The target is a putative nickel-responsive regulator from a Desulfurococcaceae archaeon.

Target sequence: MSSRKMGIYIPSELERELRVLLEKRGTGSVSQVVQEALRLYLSELRVKEKCVVVGSVNVLYNHEVGDVDSALTDLQHDYIDVILFANHVHLDREKCLLTIVVKGPSERVEELTSKLTSIRGVLIVKPTLICTS

Starting binder, a 75-residue minibinder: SREAVVVRALAKLFGISERQAAAEARIRLDGLRGEATFRGRRYRVEMKEYPDGMVFVRFTDADDNGPEPFVPAHQ

The two are predicted to dock like this:
């Protein structure tokens, strides 16, 4: 399969936004921007269809609640097959952000995300995942 | 050994071989806690061990309130 050149119609408001972006960058082309946008869009669609994902699961939690740190570590141990590593960030006296870097089957990562939300002390779980298969 | 586990954790965190991490790291441990010096940074090291041989290694920059990497590695 070879590369293709094609024309597209871009409404004037969207074209203006694209032009501003290209001026801000100082480099790059319309083609490069469109390719990046398509890769992101298609990646979003593929996550819904079971795939190997890579990305992060961000967990905001109150570290003063019970044994939340231990529960978070135990759950990570249970899902070690999809976890590469994590980072802790202390936000204030009560709140921490745990960023878990993941790679693996989308179903396993979704299961991890669901179980994270059920841990007492966890406030928000926000996955950011890209389908790579 | 626990020192080998810390080396593996550094290798994983920085995306390098275990041999390179071993050559560049200086590690001193007392039980599950200690220090590691790597690429000009000094870290406090804390470990949590699991019966299956998995260890979670936390790195805390000695001079910094930034991110604390939390890295799994096998013994």
């Amino acid at each position: 399969m070879s590369s293709r050149k094609m024309g597209i119609y871009i409404p004037s408001e969207l074209e203006r936004e694209l032009r501003v972006l290209l001026e801000k960058r100082g480099t790059g082309s319309v083609s490069q921007v469109v390719q990046e946008a398509l890769r992101l869009y298609l990646s979003e669609l593929r996550v819904k269809e079971k795939c190997v994902v890579v990305g992060s699961v961000n967990v905001l939690y109150n570290h003063e609640v019970g044994d939340v740190d231990s529960a978070l570590t135990d759950l990570q141990h249970d899902y070690i097959d999809v976890i590469l590593f994590a980072n802790h960030v202390h936000l204030d006296r009560e709140k921490c952000l745990l960023t878990i870097v993941v790679k693996g089957p989308s179903e396993r990562v979704e299961e991890l995300t669901s179980k994270l939300t059920s841990i007492r002390g966890v406030l928000i779980v926000k996955p950011t995942l890209i389908c790579t298969s | 050994s626990r020192e080998a586990v810390v080396v593996r954790a550094l290798a994983k965190l920085f995306g390098i071989s275990e041999r390179q991490a071993a050559a560049e790291a200086r590690i001193r441990l007392d039980g599950l806690r200690g220090e590691a010096t790597f690429r000009g940074r000094r870290y406090r090291v804390e470990m949590k061990e699991y019966p299956d041989g998995m260890v979670f290694v936390r790195f805390t920059d000695a001079d910094d309130n930034g991110p604390e990497p939390f890295v799994p590695a096998h013994q």

All structures and binding outcomes here are computer predictions, and none comes from a measurement.

The first variant, Y50L on strand 3 of the binder, is predicted to be strongly deleterious. In the starting design, Y50 lies against T73 and H77 of a target helix and hydrogen bonds to D74 between them. With leucine, the model no longer finds a reliable way to place the binder. Leucine is hydrophobic but has neither a flat ring nor a hydroxyl, which suggests that nonpolar bulk alone is not enough here.

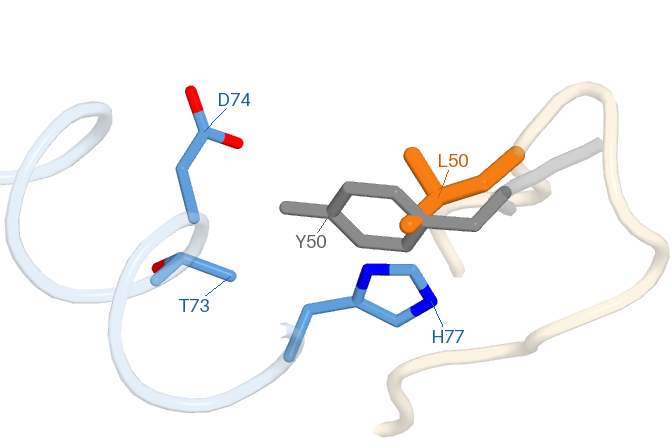
Y50L overlaid on the starting pose near target T73, D74 and H77, with the old side chain in gray, the new one in orange and target residues in blue. Here and below, any dashes link polar atoms that lie close in one sampled model; the description keeps to bonds found in a majority of the models.

Y50R, at the same position, is also predicted to be strongly deleterious. Arginine could in principle pair with the target's D74, yet no convincing complex emerges. A likely reading is that a flexible, charged chain cannot stand in for a rigid ring that rests on the helix while holding a hydrogen bond donor in place.

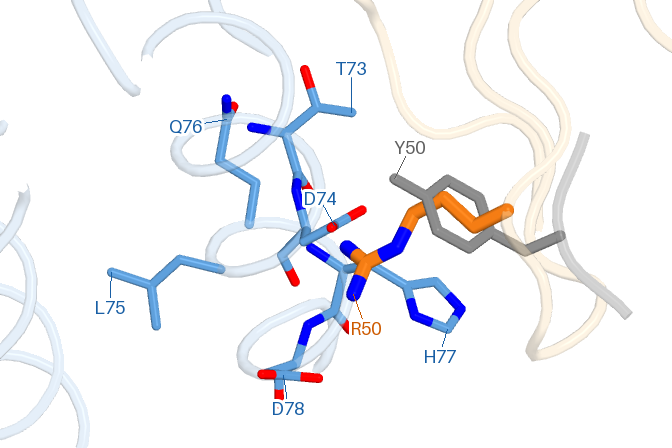
Y50R overlaid on the starting pose, with target residues T73 through D78.

On binder strand 4, F56D is predicted to be highly deleterious. F56 covers target T73, Q76, H77 and I80, and with aspartate the binding mode becomes uncertain. The mutation probably costs twice: it removes a broad nonpolar surface, and it puts a charge where water would be partly excluded, facing a helix that already carries acidic residues.

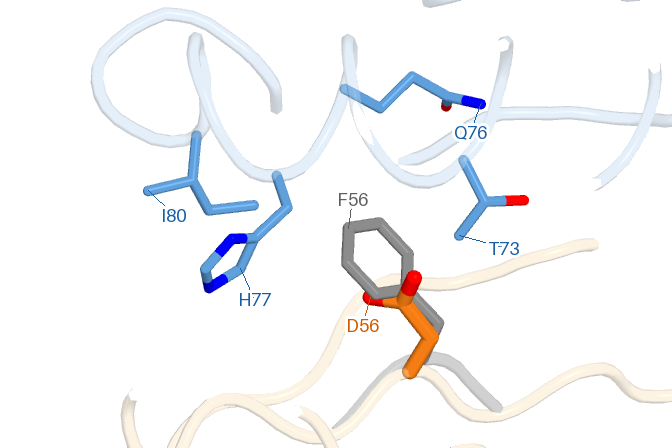
F56D overlaid on the starting pose, with target T73, Q76, H77 and I80.

The prediction for M54Q, on the same strand, is strongly deleterious. The binder's methionine nestles against target H77 and I80, whereas the glutamine variant has no dependable docking. The two side chains are similar in length, so polarity is the likelier problem. An amide needs hydrogen bond partners, and the side chain of I80 offers none.

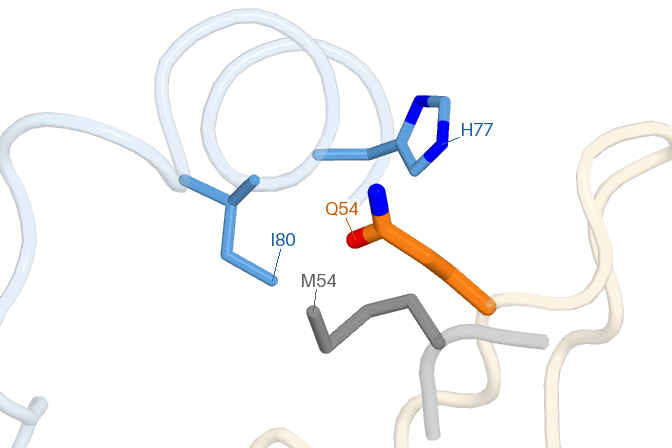
M54Q with target H77 and I80.

Further along strand 4, R58T is predicted to be strongly deleterious. R58 both hydrogen bonds to and lies against H88, on a target strand that pairs with the binder. With threonine, the model cannot settle on a bound arrangement. Threonine can form hydrogen bonds, but it is probably too short to reach this histidine.

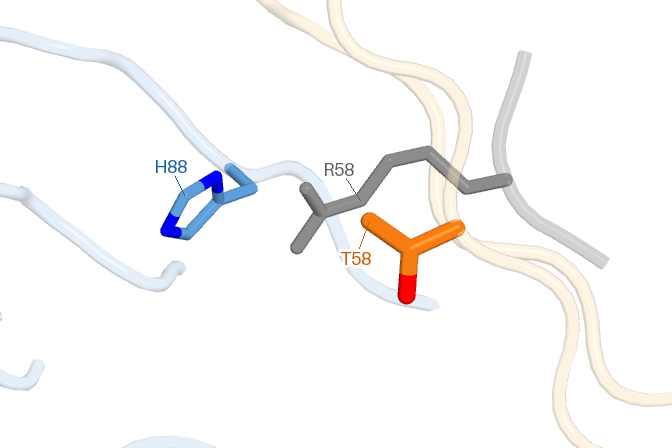
R58T with target H88.

R58N is likewise predicted to be deleterious by a wide margin. Asparagine offers a different polar group, but the arginine's contacts with target H88 again give way to an unreliable pose. Both replacements are short and uncharged, so the position may need arginine's reach, its charge or both.

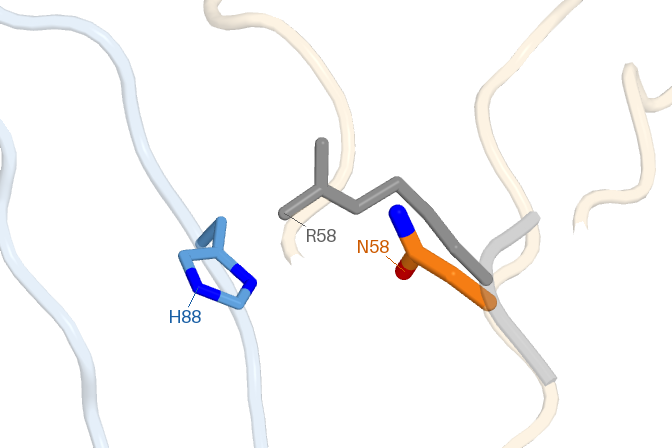
R58N overlaid on the starting pose, with target H88.

In binder helix 1, K12F comes out as strongly deleterious in the prediction. K12 leans on target L84 and donates a hydrogen bond to its backbone, and the phenylalanine variant yields no trustworthy complex. Although L84 and F85 make this patch look hydrophobic, an exposed backbone carbonyl still favors a polar partner. The ring cannot supply one and may also be too wide for the space.

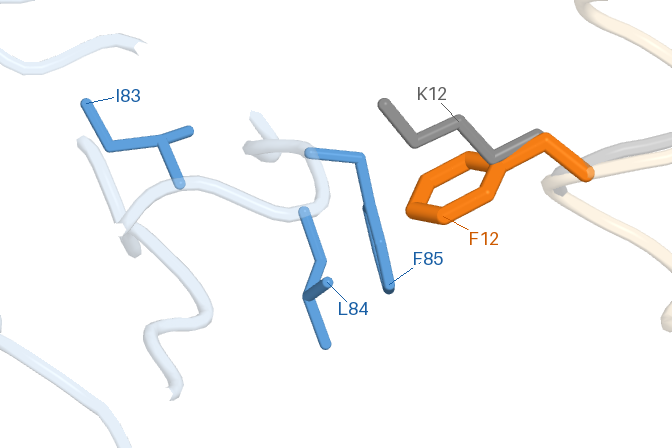
K12F overlaid on the starting pose, with target I83, L84 and F85.

P69A, on binder strand 5, is predicted to be strongly beneficial. P69 only grazes target A86 and N87, and A69 makes no consistent target contact, but the whole binder shifts. Binder R58 gains a salt bridge to target D69, T60 hydrogen bonds to H88, and D64 pairs backbone to backbone with H90. In exchange, K12 loses its bond to the L84 backbone, Y50 comes off T73, and F56 comes off Q76.

The effect is probably one of backbone geometry. Proline has no amide hydrogen and restricts the chain's angles, so removing it may free strand 5 to pair more favorably with the target strand. The P69A variant becomes the current lead.

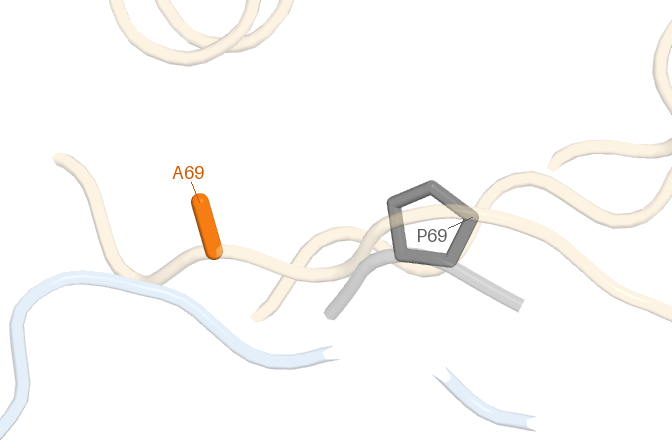
P69A, with the previous binder overlaid on the new pose and no target residue close enough to be drawn.

Added to that lead, P67F is predicted to be beneficial. In the shifted pose, P67 only brushes target A86 and N87, while F67 sits against N87. Elsewhere, binder K12 regains its bond to the L84 backbone, L13 meets F85, and N65 hydrogen bonds to the H90 backbone. The R58 salt bridge disappears, along with Y50's packing on D74 and M54's on H77. The gain could come from the new side chain, from removing another proline in the pairing strand, or from both.

The current lead now carries P67F and P69A. Relative to the start, its strand pairing has slid by two residues: target H88 pairs with binder G66 instead of E68, and target A86 with E68 instead of F70.

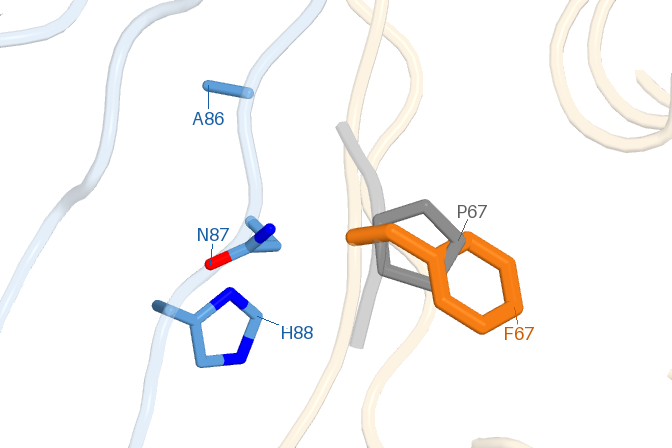
P67F with target A86, N87 and H88.

F70Y, on binder strand 5, is predicted to be deleterious. In the current lead, F70 rests against target Q76, H77 and I80. Tyrosine keeps all three contacts and adds a hydrogen bond to the backbone of T73, and binder Y50 gains one there too. The contacts therefore do not explain the loss. One possibility is that burying the hydroxyl costs more than a bond to an already satisfied helical backbone returns.

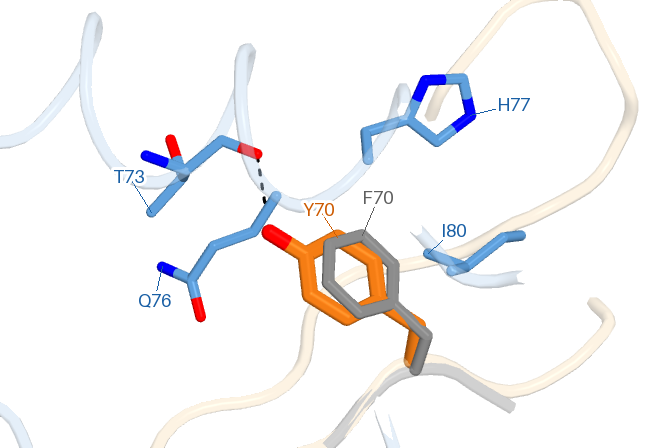
F70Y with target T73, Q76, H77 and I80.

F67I is predicted to be neutral. The binder's ring at 67 lies on target N87, while isoleucine only skims A86, N87 and H88, and the bond from binder T60 to H88 is lost. Neither contact seems essential, so the earlier benefit at this position probably did not depend on aromaticity. The current lead keeps F67.

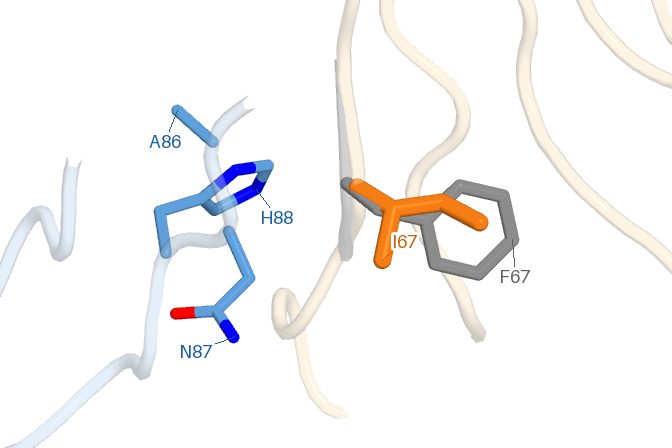
F67I with target A86, N87 and H88.

On binder strand 4, the prediction for T60Q is also neutral. The threonine's hydrogen bond to target H88 is replaced by simple packing of glutamine against that residue. Binder R58, G66 and E68 also engage this histidine in the current lead, which may be why one bond can go at no apparent cost. T60 stays.

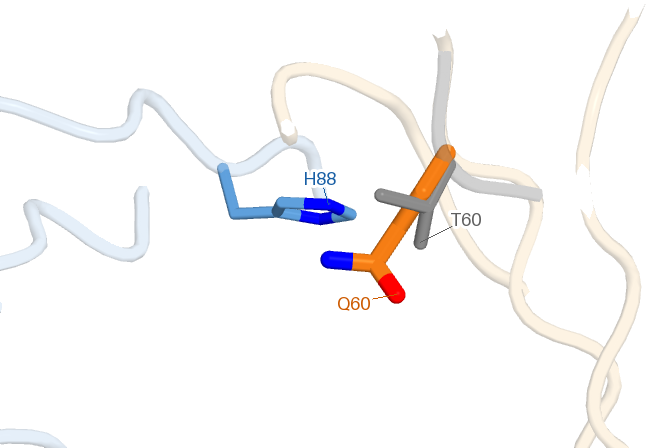
T60Q with target H88.

D64G, on binder strand 5, is predicted to leave binding essentially unchanged. D64 rests on target H90, and glycine retains only glancing contact with H88, V89 and H90, while binder N65 picks up a contact with V89. Either the aspartate contributes little or its neighbor compensates. The mutation is not carried forward.

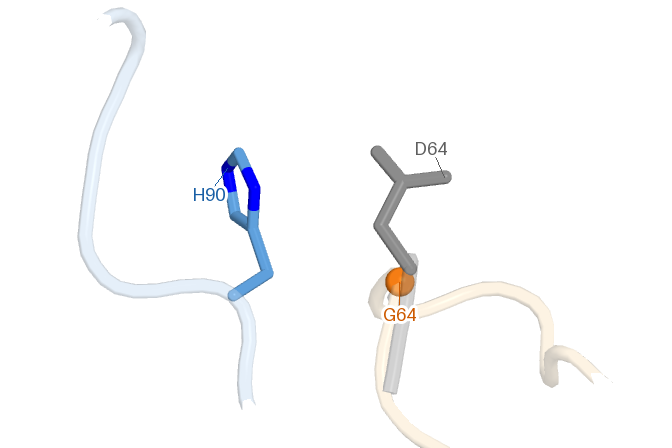
D64G with target H90.

With D64S, the predicted effect is neutral again. Serine lies against target H90 as aspartate does, and binder N65 once more reaches V89. Taken with the glycine result, this suggests that no negative charge is needed at this end of the pairing. The current lead retains D64.

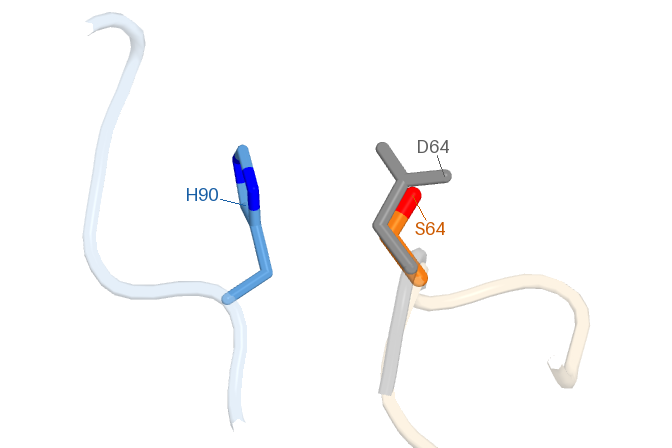
D64S with target H90.

F59Y, on binder strand 4, is predicted to be neutral. Both rings have only marginal contact with target H88. Side chains alternate faces along a strand, so with R58 and T60 facing the target, residue 59 probably points away, where a hydroxyl has little influence on the interface. F59 is kept.

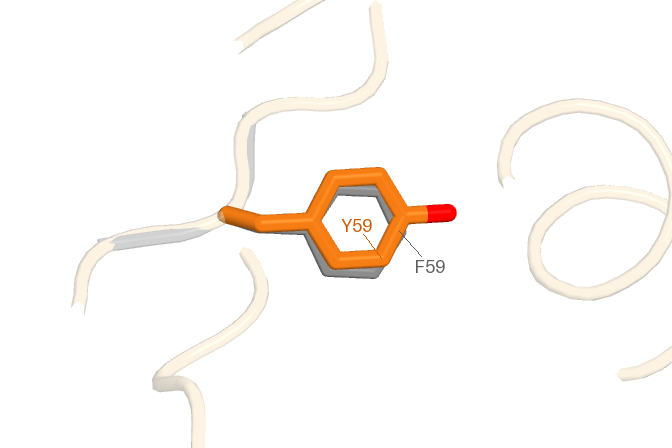
F59Y, with no target residue close enough to be drawn.

For G66W, on binder strand 5, the prediction is strongly deleterious. G66 hydrogen bonds to target H88 through its backbone. Tryptophan preserves the backbone pairing, hydrogen bonds to the histidine and packs against it, but binder R58 and T60 both lose their hold on H88. The large indole probably crowds them out. Since losing the T60 bond was tolerated before, displacement of R58 or general strain is the likelier cost.

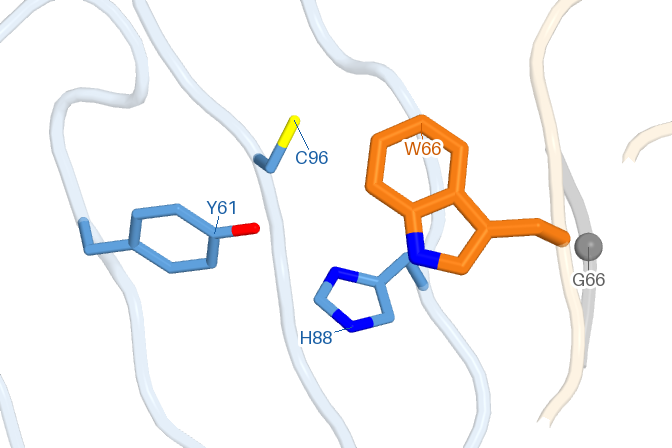
G66W with target Y61, H88 and C96.

On the same strand, E68L is predicted to be deleterious. E68 pairs with the backbone of target A86, packs against that residue and hydrogen bonds to H88. Leucine keeps the A86 contacts but cannot make the bond to the histidine. Binder T60 and G66 each lose a hydrogen bond to H88 as well, and F67 leaves N87, with only a new bond from the D64 backbone to H88 in return. The glutamate appears to help organize the polar network around H88.

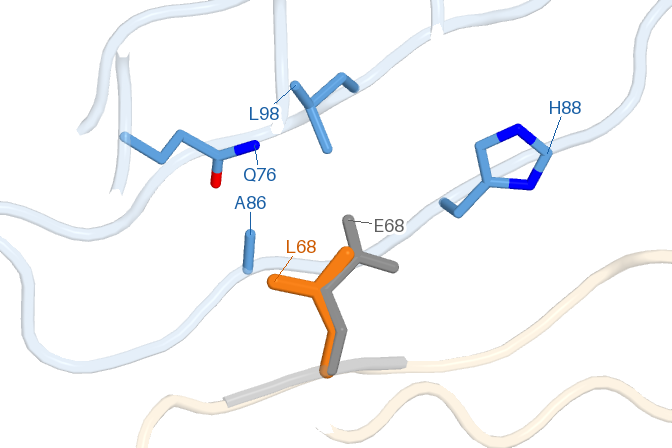
E68L with target Q76, A86, H88 and L98.

F67E is predicted to be strongly deleterious. Where the binder's phenylalanine lay on target N87, glutamate leaves the model without a credible bound pose. Phenylalanine and isoleucine both do well here, so being free of proline is evidently not sufficient. The position seems to prefer a hydrophobic, strand-friendly residue to a negative charge.

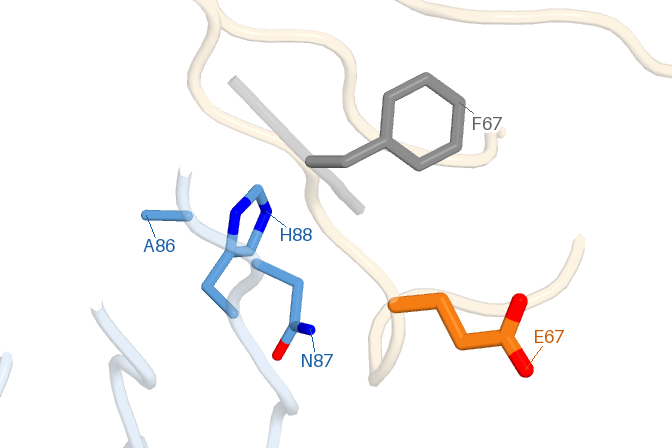
F67E overlaid on the current lead's pose, with target A86, N87 and H88.

Back on binder strand 3, Y50H is predicted to be deleterious. Histidine preserves the tyrosine's contact with target H77 but loses the hydrogen bond to D74, presumably because it is shorter. Together with the leucine and arginine variants, which were made in the starting design, this suggests that the site favors a ring combined with a donor that reaches the aspartate.

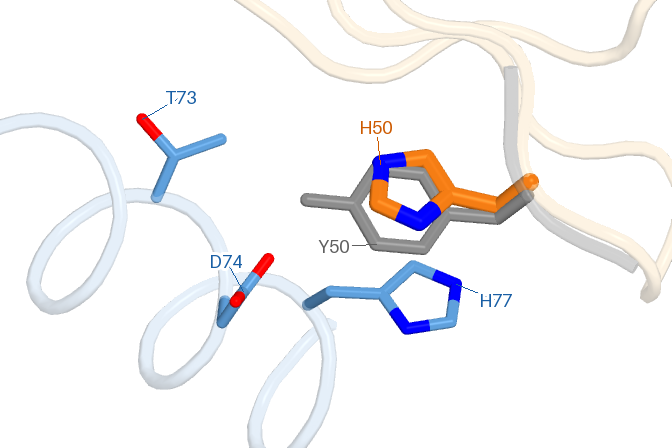
Y50H with target T73, D74 and H77.

The best design overall is the starting binder with P67F and P69A. Its predicted binding is much better than that of the start, and its interface is modelled with confidence.

Final sequence: SREAVVVRALAKLFGISERQAAAEARIRLDGLRGEATFRGRRYRVEMKEYPDGMVFVRFTDADDNGFEAFVPAHQ

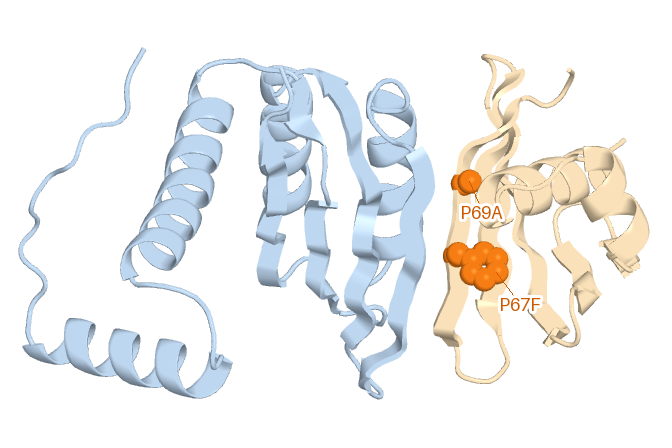
The final complex, with the target in pale blue, the binder in pale orange and the side chains that differ from the start as orange spheres.

Against this target, the predictions favor a binder that pairs with the strand from A86 to H90 while covering the neighboring helix. Binder G66 and E68 supply the backbone pairing, and the strand does best without prolines at 67 and 69, with phenylalanine or isoleucine at 67 and alanine at 69. Around target H88, the favored arrangement is a long arginine at binder 58, a hydrogen-bonding glutamate at 68 and glycine at 66 to leave room. Binder positions 59, 60 and 64 tolerate the changes tried.

Over target T73 to I80, the predictions favor nonpolar M54, F56 and F70, with Y50 resting on H77 and bonding to D74. Binder K48 and D52 add polar contacts to D74 and H77, and L13 covers F85, though these three were never varied. Lysine is preferred to phenylalanine at binder 12, beside the target's L84 backbone. The changes to avoid are polar or charged groups on the nonpolar contacts, short side chains at 58, bulk at 66, and replacements that remove the hydrogen bonds made by Y50 or E68.